Side-chain swaps in a minibinder against a bacterial hydrogenase maturation protease

A binder for this site on a bacterial hydrogenase maturation protease must cover a surface on which aliphatic side chains lie beside carboxylates. Nonpolar groups benefit from being shielded from water, whereas charged groups that lose their water need polar partners in its place. All structures and outcomes here are computational predictions, and none has been tested experimentally.

Target sequence: MQVIAVGNAFCGDDGVGAAVLAQLAAVLETASLRLADLGTDALALVEMLRADEPCVVVDAARMGQAPGTVAAFRPREARLRIRGDGLSLHGLGLAEAFALAGQLGRMPADLLVVGVEPAGVTPGTGLSDAVAAAVPRVVQIIQAEVQRHE

Starting binder sequence: MEGYRIDGRIYRNEEERKRRTFRFILDYVEEQIEKGGNKAELLDLLDLLSRLLRREMDDPELRRRIEELERRARRM

In silico complex, binder last:
């Protein structure tokens, strides 16, 4: 199983994925997990995704909810469309990267996307209190996903 | 901050890593052309790559390679 973070760790809550990876690395039983931080380059997902490897992608997403709100969903189409009311904070969107991976036959059968609502993404800031408090919940979601694949 | 880690490799900057990803996809397209893959799907993929490249960077070498693969795919 892979756990992949997308986001700029130097831009406030856009670093939530990196914080999740750091907490996962500190928790026992990550030996079966492949952790990757792609920074702001969602296009790199095309190389990282494999049809036969379950994957979790963690990203900051504006969903119109309170800061720190966590949502998890599974994309449903070969040409993936992430819902229009969820917006990744990155230039090349996750939808485009997933569409490319689908064209290459690299989309995992088990793909979970975990979005966290940001409070702010100001450069040079750390995580907001609301988003920092959400990190353990995202870790719990990932641990449950790991157990589903044992 | 100077590196991204993908599959255990470190890239010095974001542009270098994006170029590698474009080449990775284009290598796939070339391989499928040689194996007699689906012409329409390959042309759609090349069109998507062309639009993404124009948005992400000005890279004449990658642009020429996309155009060459489009010509080869049309002759399939």
């Amino acid at each position: 199983m892979q756990v992949i973070a997308v986001g700029n760790a130097f831009c406030g809550d856009d670093g939530v994925g990196a914080a999740v990876l750091a907490q996962l690395a500190a928790v026992l039983e990550t030996a079966s997990l492949r952790l990757a931080d792609l920074g702001t380059d969602a296009l790199a997902l095309v190389e990282m995704l494999r049809a036969d490897e379950p994957c979790v992608v963690v990203d900051a997403a504006r969903m119109g909810q309170a800061p720190g709100t966590v949502a998890a969903f599974r994309p449903r189409e070969a040409r993936l469309r992430i819902r229009g009311d969820g917006l990744s904070l990155h230039g090349l969107g996750l939808a485009e990267a997933f569409a490319l991976a689908g064209q290459l036959g690299r989309m995992p059968a088990d793909l979970l996307v975990v979005g966290v609502e940001p409070a702010g993404v100001t450069p040079g800031t750390g995580l907001s209190d609301a988003v920092a408090a959400a990190v353990p919940r995202v870790v719990q979601i990932i641990q449950a996903e790991v157990q589903r694949h044992e | 901050m100077e590196g991204y880690r993908i599959d255990g490799r470190i890239y010095r900057n974001e542009e270098e890593r994006k170029r590698r990803t474009f080449r990775f996809i284009l290598d796939y397209v070339e391989e499928q052309i040689e194996k007699g893959g689906n012409k329409a799907e390959l042309l759609d993929l090349l069109d998507l790559l062309s639009r993404l490249l124009r948005r992400e960077m000005d890279d004449p070498e990658l642009r020429r390679r996309i155009e060459e693969l489009e010509r080869r795919a049309r002759r399939m």

Target residues are labelled as such throughout, and all others belong to the 76-residue binder. In the starting model, helix 1 pairs Arg17 with target Asp41 and Arg20 with target Glu47, which also forms a hydrogen bond with Thr21. Phe22, Phe24, Ile25 and Tyr28 together cover target Leu43, Val46 and Leu104. From helix 2, Leu48 rests on target Leu100 and Arg55 forms a salt bridge with target Glu96. Each mutant is made from, and compared with, the best design so far, called the reference.

1. As a result of Met1Ile, predicted affinity is neither gained nor lost. The N-terminal methionine lies against target Phe10, whereas isoleucine meets target Leu35 in a shifted pose that also brings Leu45 onto target Gln103. One nonpolar contact appears to stand in for another, and the starting design remains the reference.

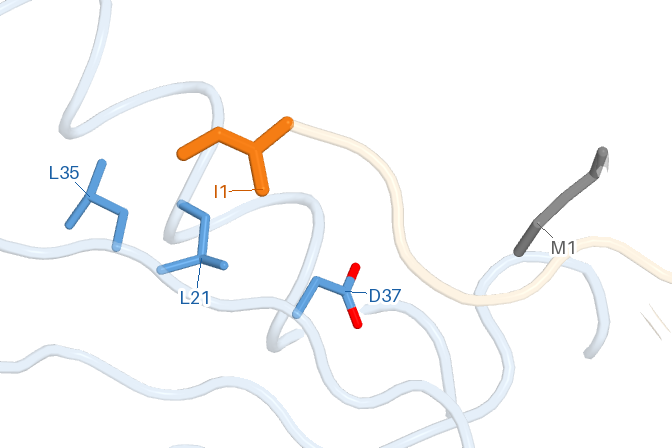
Met1Ile with the old binder laid onto the new pose, showing the old side chain in gray, the new one in orange and target Leu21, Leu35 and Asp37 in blue. Dashes in these pictures mark polar contacts in a single prediction; only those that persist from model to model count as bonds in the text.

2. The modelled interaction of the Met1Ala/Glu56Asn mutant keeps the strength of the reference. Alanine gives up the contact with target Phe10, and position 56 in helix 2 has no steady partner before or after. The pose moves, again placing Leu45 against target Gln103. The terminal contact seems dispensable, and neither swap is retained.

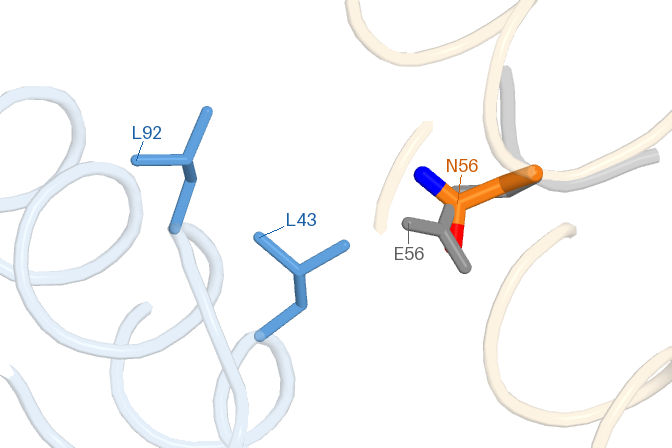
Glu56Asn with target Leu43 and Leu92.

3. Bearing Glu56Gln, the binder is predicted to bind with unchanged strength. The glutamate has no stable contact, and the neutral amide only grazes target Gly91 and Leu92, while a shift in pose sets Leu52 against target Leu92. The reference stands.

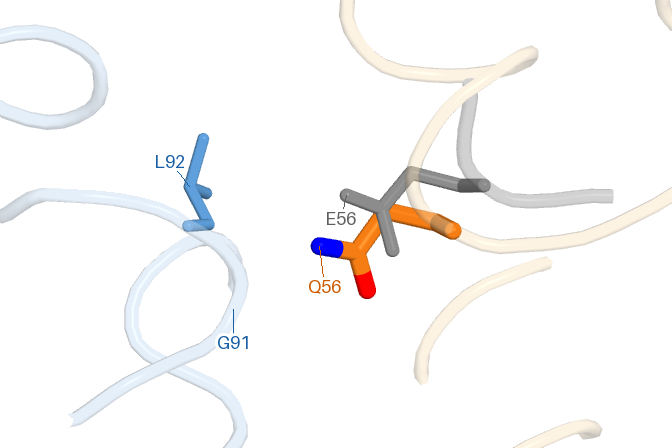
Glu56Gln with target Gly91 and Leu92.

4. As a result of Ile25Tyr and Glu41Leu, predicted affinity is lost. In the reference, Ile25 sits against target Val46 and Leu104, while Glu41 in helix 2 just reaches target Gln103. The mutant cannot be placed reliably on the target. Tyrosine may be too bulky for this aliphatic patch, but the two effects cannot be separated, and both swaps are dropped.

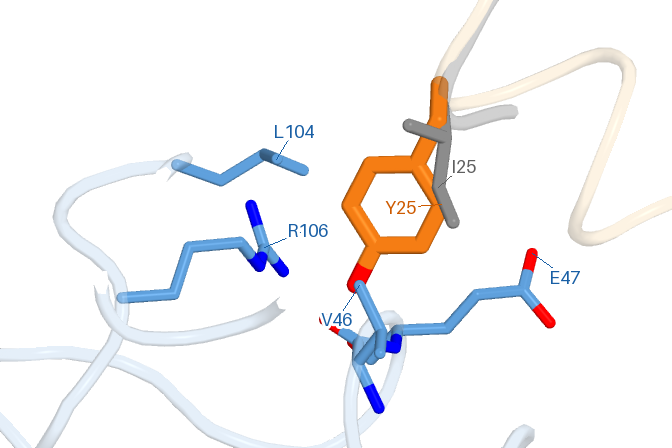
Ile25Tyr, with the mutant laid onto the earlier design's pose, beside target Val46, Glu47, Leu104 and Arg106.

5. The modelled interaction of the Arg20His/Leu49Thr mutant gains greatly in strength over the reference. His20 replaces the salt bridge to target Glu47 with a hydrogen bond and close packing. Thr49 in helix 2 brushes target Leu100, where leucine had no steady contact. Arg17 gains a salt bridge to target Glu47, and Lys18 and Thr21 settle onto target Leu43 and Val46, respectively, although Tyr4 leaves target Gly39. The shorter histidine may let helix 1 seat more closely, but neither swap is tested alone. This mutant becomes the reference.

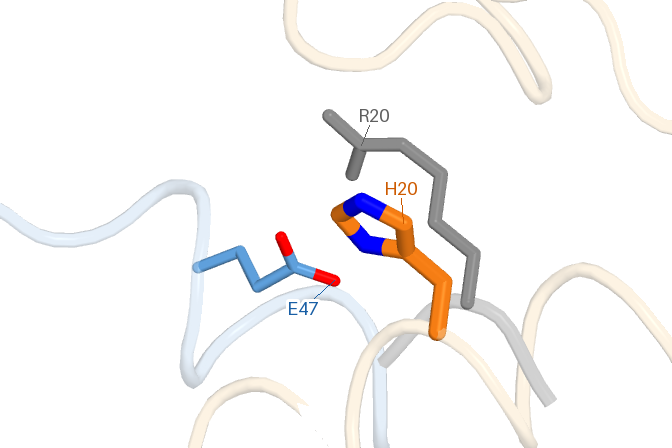
Arg20His with target Glu47.

6. Bearing Glu56His, the binder is predicted to bind less strongly. Glutamate lightly touches target Leu92, whereas histidine finds no steady partner. Arg17 also loses target Ala44 and its salt bridge to target Glu47, and Lys18 loses target Leu43, suggesting an effect that spreads to helix 1. The reference is unchanged.

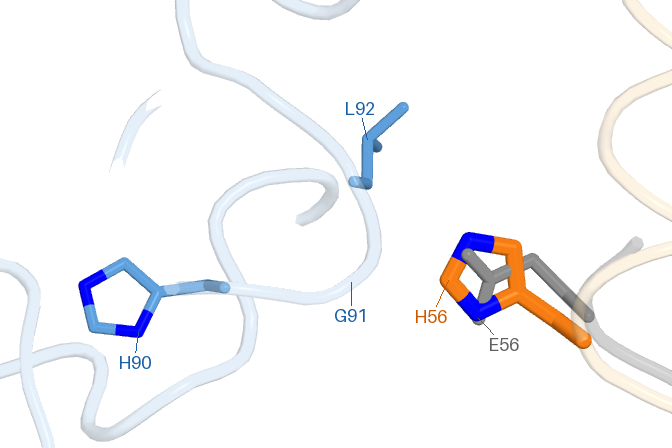
Glu56His with target His90, Gly91 and Leu92.

7. As a result of Glu56Asp, much predicted affinity is lost. Both acids merely skim target Leu92, so the local contacts do not explain the drop. Farther away, Thr21 loses its packing against target Val46 and its backbone hydrogen bond to target Glu47. The swap is discarded.

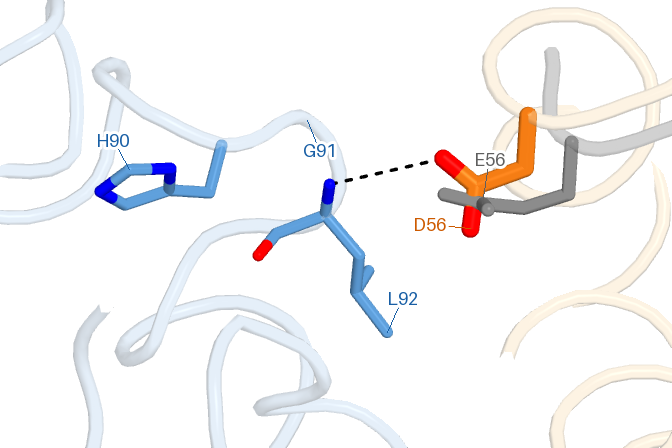
Glu56Asp with target His90, Gly91 and Leu92.

8. The modelled interaction of the Ile6Arg/His20Asn mutant is far weaker than that of the reference. Ile6 in strand 1 grazes target Met48, but arginine holds no contact. Asn20 scarcely reaches target Glu47, forfeiting the histidine's hydrogen bond and packing. The Thr21 backbone bond to that glutamate also disappears, and Ile25 and Leu45 leave target Leu104. Asparagine may be too small to replace the ring, though either swap could be responsible. Neither is kept.

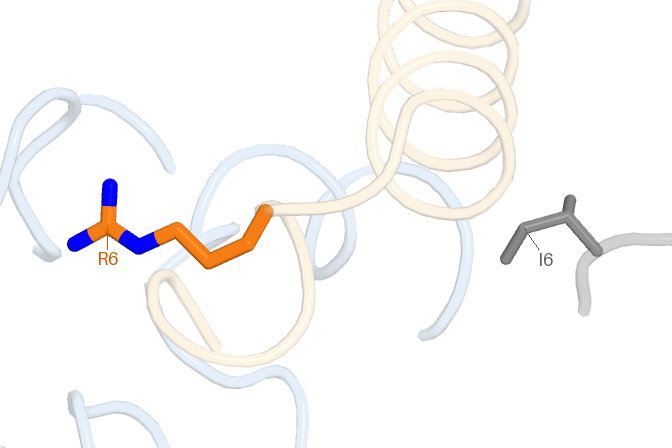
Ile6Arg with the old binder laid onto the new pose and no target residue near enough to draw.

9. Bearing Tyr28Leu, the binder is predicted to bind much less strongly. Either side chain rests on target Leu104, but in the mutant Thr21 loses its packing against target Val46 and Glu47 and its backbone bond to the latter. The broad aromatic ring may help position helix 1, and tyrosine stays.

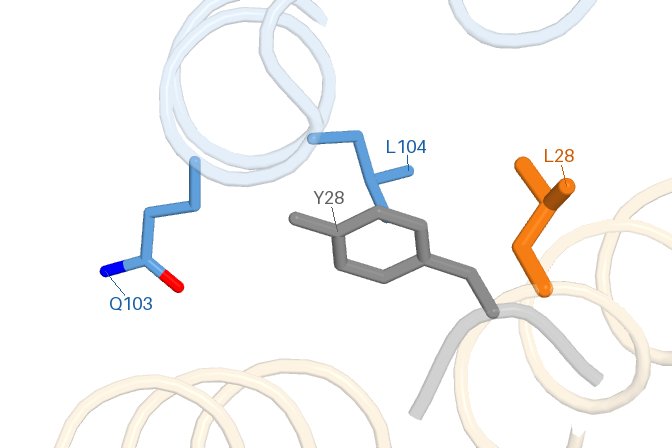
Tyr28Leu with target Gln103 and Leu104.

10. As a result of Arg17Ala and Tyr28Phe, predicted affinity falls. Arg17 bridges target Asp41 and Glu47 and lies against target Ala44, whereas alanine only brushes the aspartate. Phe28 preserves the contact with target Leu104. Ile6 and Glu14 gain target Ala44 and Thr40, respectively, while Thr21 loses target Val46. The missing salt bridges are a plausible cause, but a role for the tyrosine hydroxyl is not excluded. Both swaps are dropped.

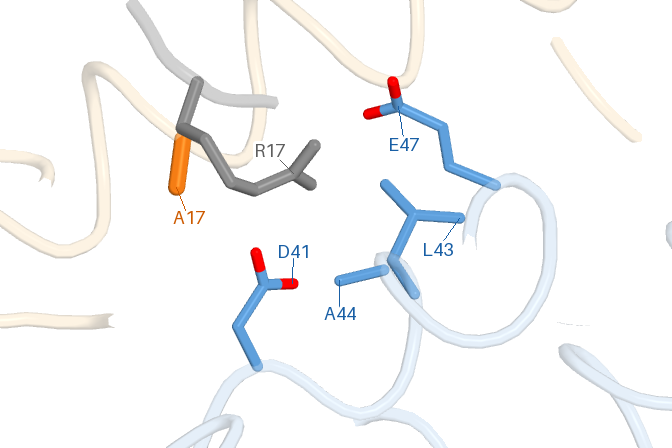
Arg17Ala with target Asp41, Leu43, Ala44 and Glu47.

11. The modelled interaction of the Ile25Met/Asp44Leu mutant loses a great deal of strength against the reference. Ile25 had been nestled among target Val46, Leu100 and Leu104, with Asp44 of helix 2 grazing target Gln103. No dependable pose emerges for the mutant, which is set aside. Together with mutant 4, this suggests a preference for compact, branched isoleucine, although both mutants also replace a helix 2 acid with leucine.

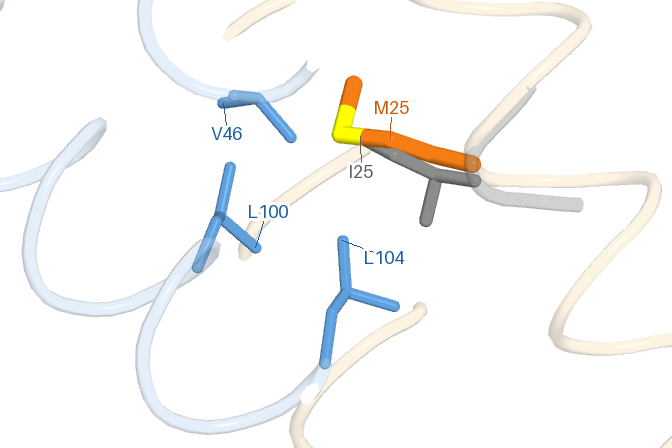
Ile25Met with target Val46, Leu100 and Leu104.

12. Bearing Asp44Asn, the binder is expected to bind about as strongly as before. Acid and amide make the same marginal contact with target Gln103, so the charge here seems unimportant. The swap is not carried forward.

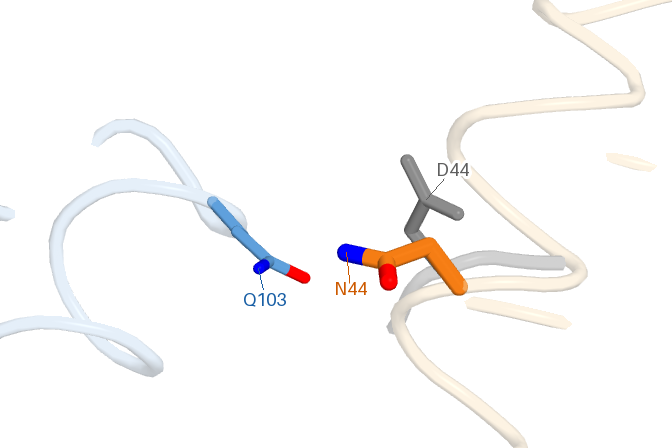
Asp44Asn with target Gln103.

13. As a result of Leu52Val and Glu61Gly, predicted affinity is gained. Val52 in helix 2 keeps the leucine's contacts with target Glu96 and Leu100 but releases target Leu92, and Leu48 now reaches target Ala99. Position 61 in helix 3 has no steady target contact in either form. The smaller valine may let helix 2 fit more snugly, though an indirect effect of glycine is possible. Both swaps enter the reference.

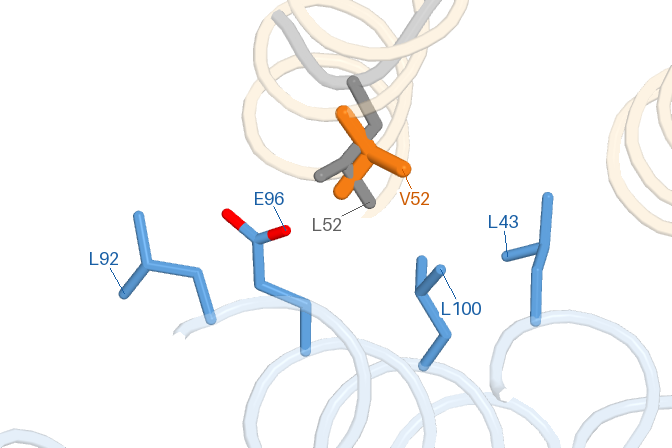
Leu52Val with target Leu43, Leu92, Glu96 and Leu100.

14. The modelled interaction of the Ile6Gln/Phe24Met mutant weakens sharply against the reference. Ile6 by now lies on target Ala44 and Met48, whereas glutamine only skims target Arg34. Met24 retains the phenylalanine's contacts with target Glu47 and Arg106 but exchanges target Leu104 for Val46. Lys18 also loses target Asp41, and Ile25 loses target Leu104. Poorer nonpolar coverage at either position could account for the result, and neither swap is kept.

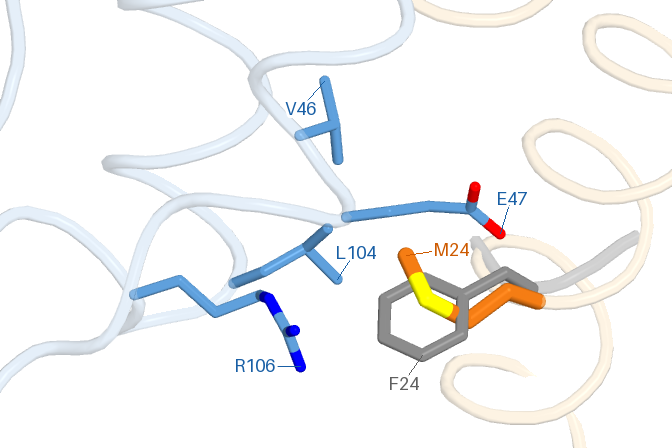
Phe24Met with target Val46, Glu47, Leu104 and Arg106.

15. Bearing Lys35Ala, the binder is predicted to bind with unchanged strength. Neither side chain engages the target from this helix 1 position, which probably explains the tolerance. The reference keeps its lysine.

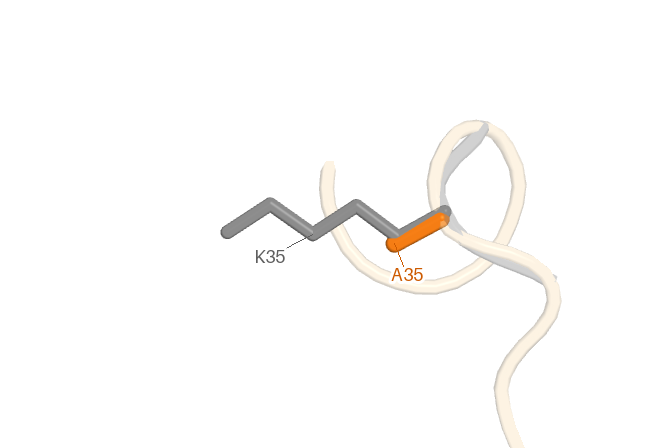
Lys35Ala, with no target residue near enough to draw.

16. As a result of Arg17Asp and Thr21Val, predicted affinity drops steeply. Asp17 loses all of the arginine's contacts, including the salt bridges to target Asp41 and Glu47. Val21 still covers target Leu43, Val46 and Glu47, but both hydrogen bonds to the glutamate vanish. New contacts elsewhere, including a hydrogen bond from Tyr11 to target Glu47, do not compensate. Charge reversal and loss of the hydroxyl could each leave this acidic patch poorly matched, and the pair is rejected.

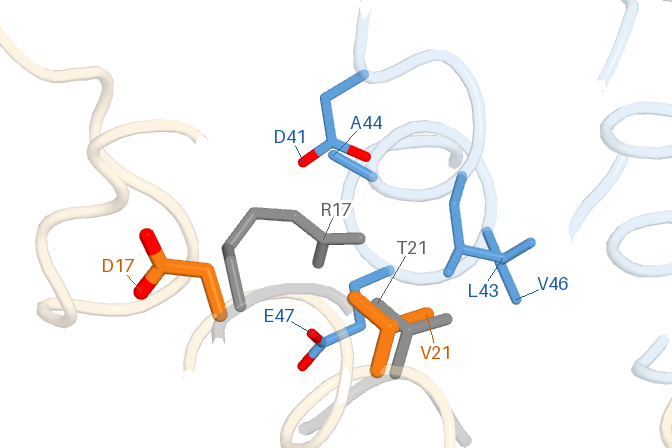
Thr21Val and Arg17Asp with target Asp41, Leu43, Ala44, Val46 and Glu47.

17. The modelled interaction of the Lys35Ala/Thr49Val mutant keeps the strength of the reference. Position 35 still has no partner, and valine brushes target Leu100 just as threonine does. Since Lys35Ala alone is neutral, the Thr49 hydroxyl appears unnecessary. The reference stands.

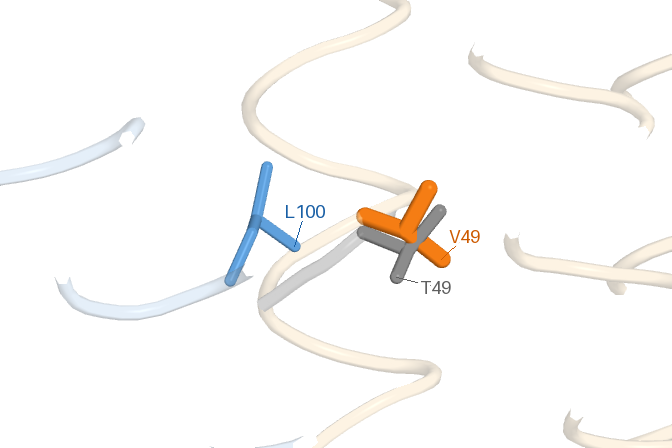
Thr49Val with target Leu100.

18. Bearing Glu56His, the current binder is predicted to bind more strongly. Glu56 has no steady contact in this reference, whereas histidine forms a hydrogen bond with target Glu96. Arg55 adds packing against the same residue, although Phe24 and Ile25 lose target Leu104. The same swap was unfavorable in mutant 6, and the two backgrounds differ only by Leu52Val and Glu61Gly. Valine, one helical turn away, may give histidine room to reach the carboxylate. The swap is retained.

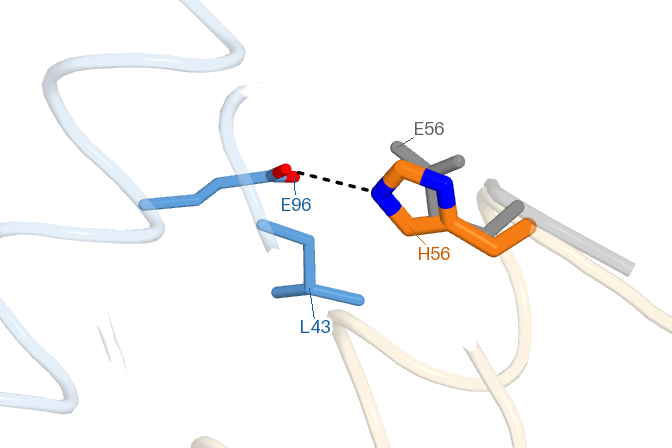
Glu56His with target Leu43 and Glu96.

Mutant 18 is the best design overall. It carries Arg20His, Leu49Thr, Leu52Val, Glu56His and Glu61Gly, has a confidently modelled interface and is predicted to bind far more strongly than the starting design.

Final binder sequence: MEGYRIDGRIYRNEEERKRHTFRFILDYVEEQIEKGGNKAELLDLLDLTSRVLRRHMDDPGLRRRIEELERRARRM

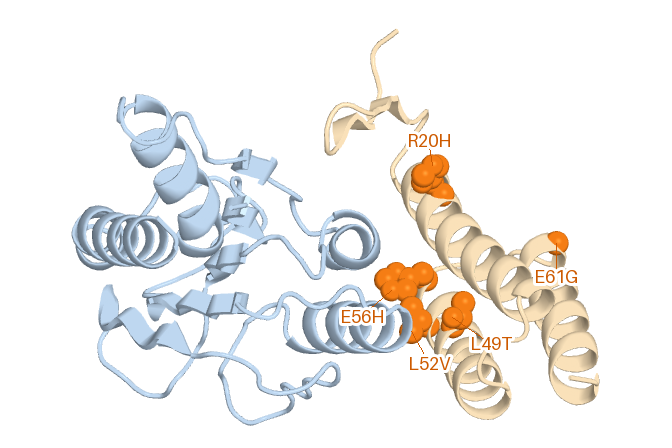
The final complex, with the target in pale blue, the binder in pale orange and side chains that differ from the start as orange spheres.

The predictions favor a binder that covers the target's aliphatic patch and supplies the neighboring carboxylates with cations and hydrogen-bond donors. For target Asp41 and Glu47, this means a long cation at position 17, histidine at 20 and a small hydroxyl-bearing residue at 21. For target Glu96, it means Arg55 and His56, the latter favored only alongside Val52 and Gly61. Asp7 and Arg9 add salt bridges to target Arg34 and Glu47, respectively.

Between these polar groups, the models favor aromatic rings at positions 24 and 28 and branched aliphatic side chains at 6, 25 and 52, supported by the unvaried Phe22, Leu45 and Leu48. Several of these preferences rest on paired swaps and remain tentative. Positions 1, 35, 44 and 49 tolerate at least modest changes. The predictions argue against leucine at 28 and aspartate at 56 and, less certainly, against removing the cation at 17 or the hydroxyl at 21, placing polar residues at 6, or lengthening the side chain at 25.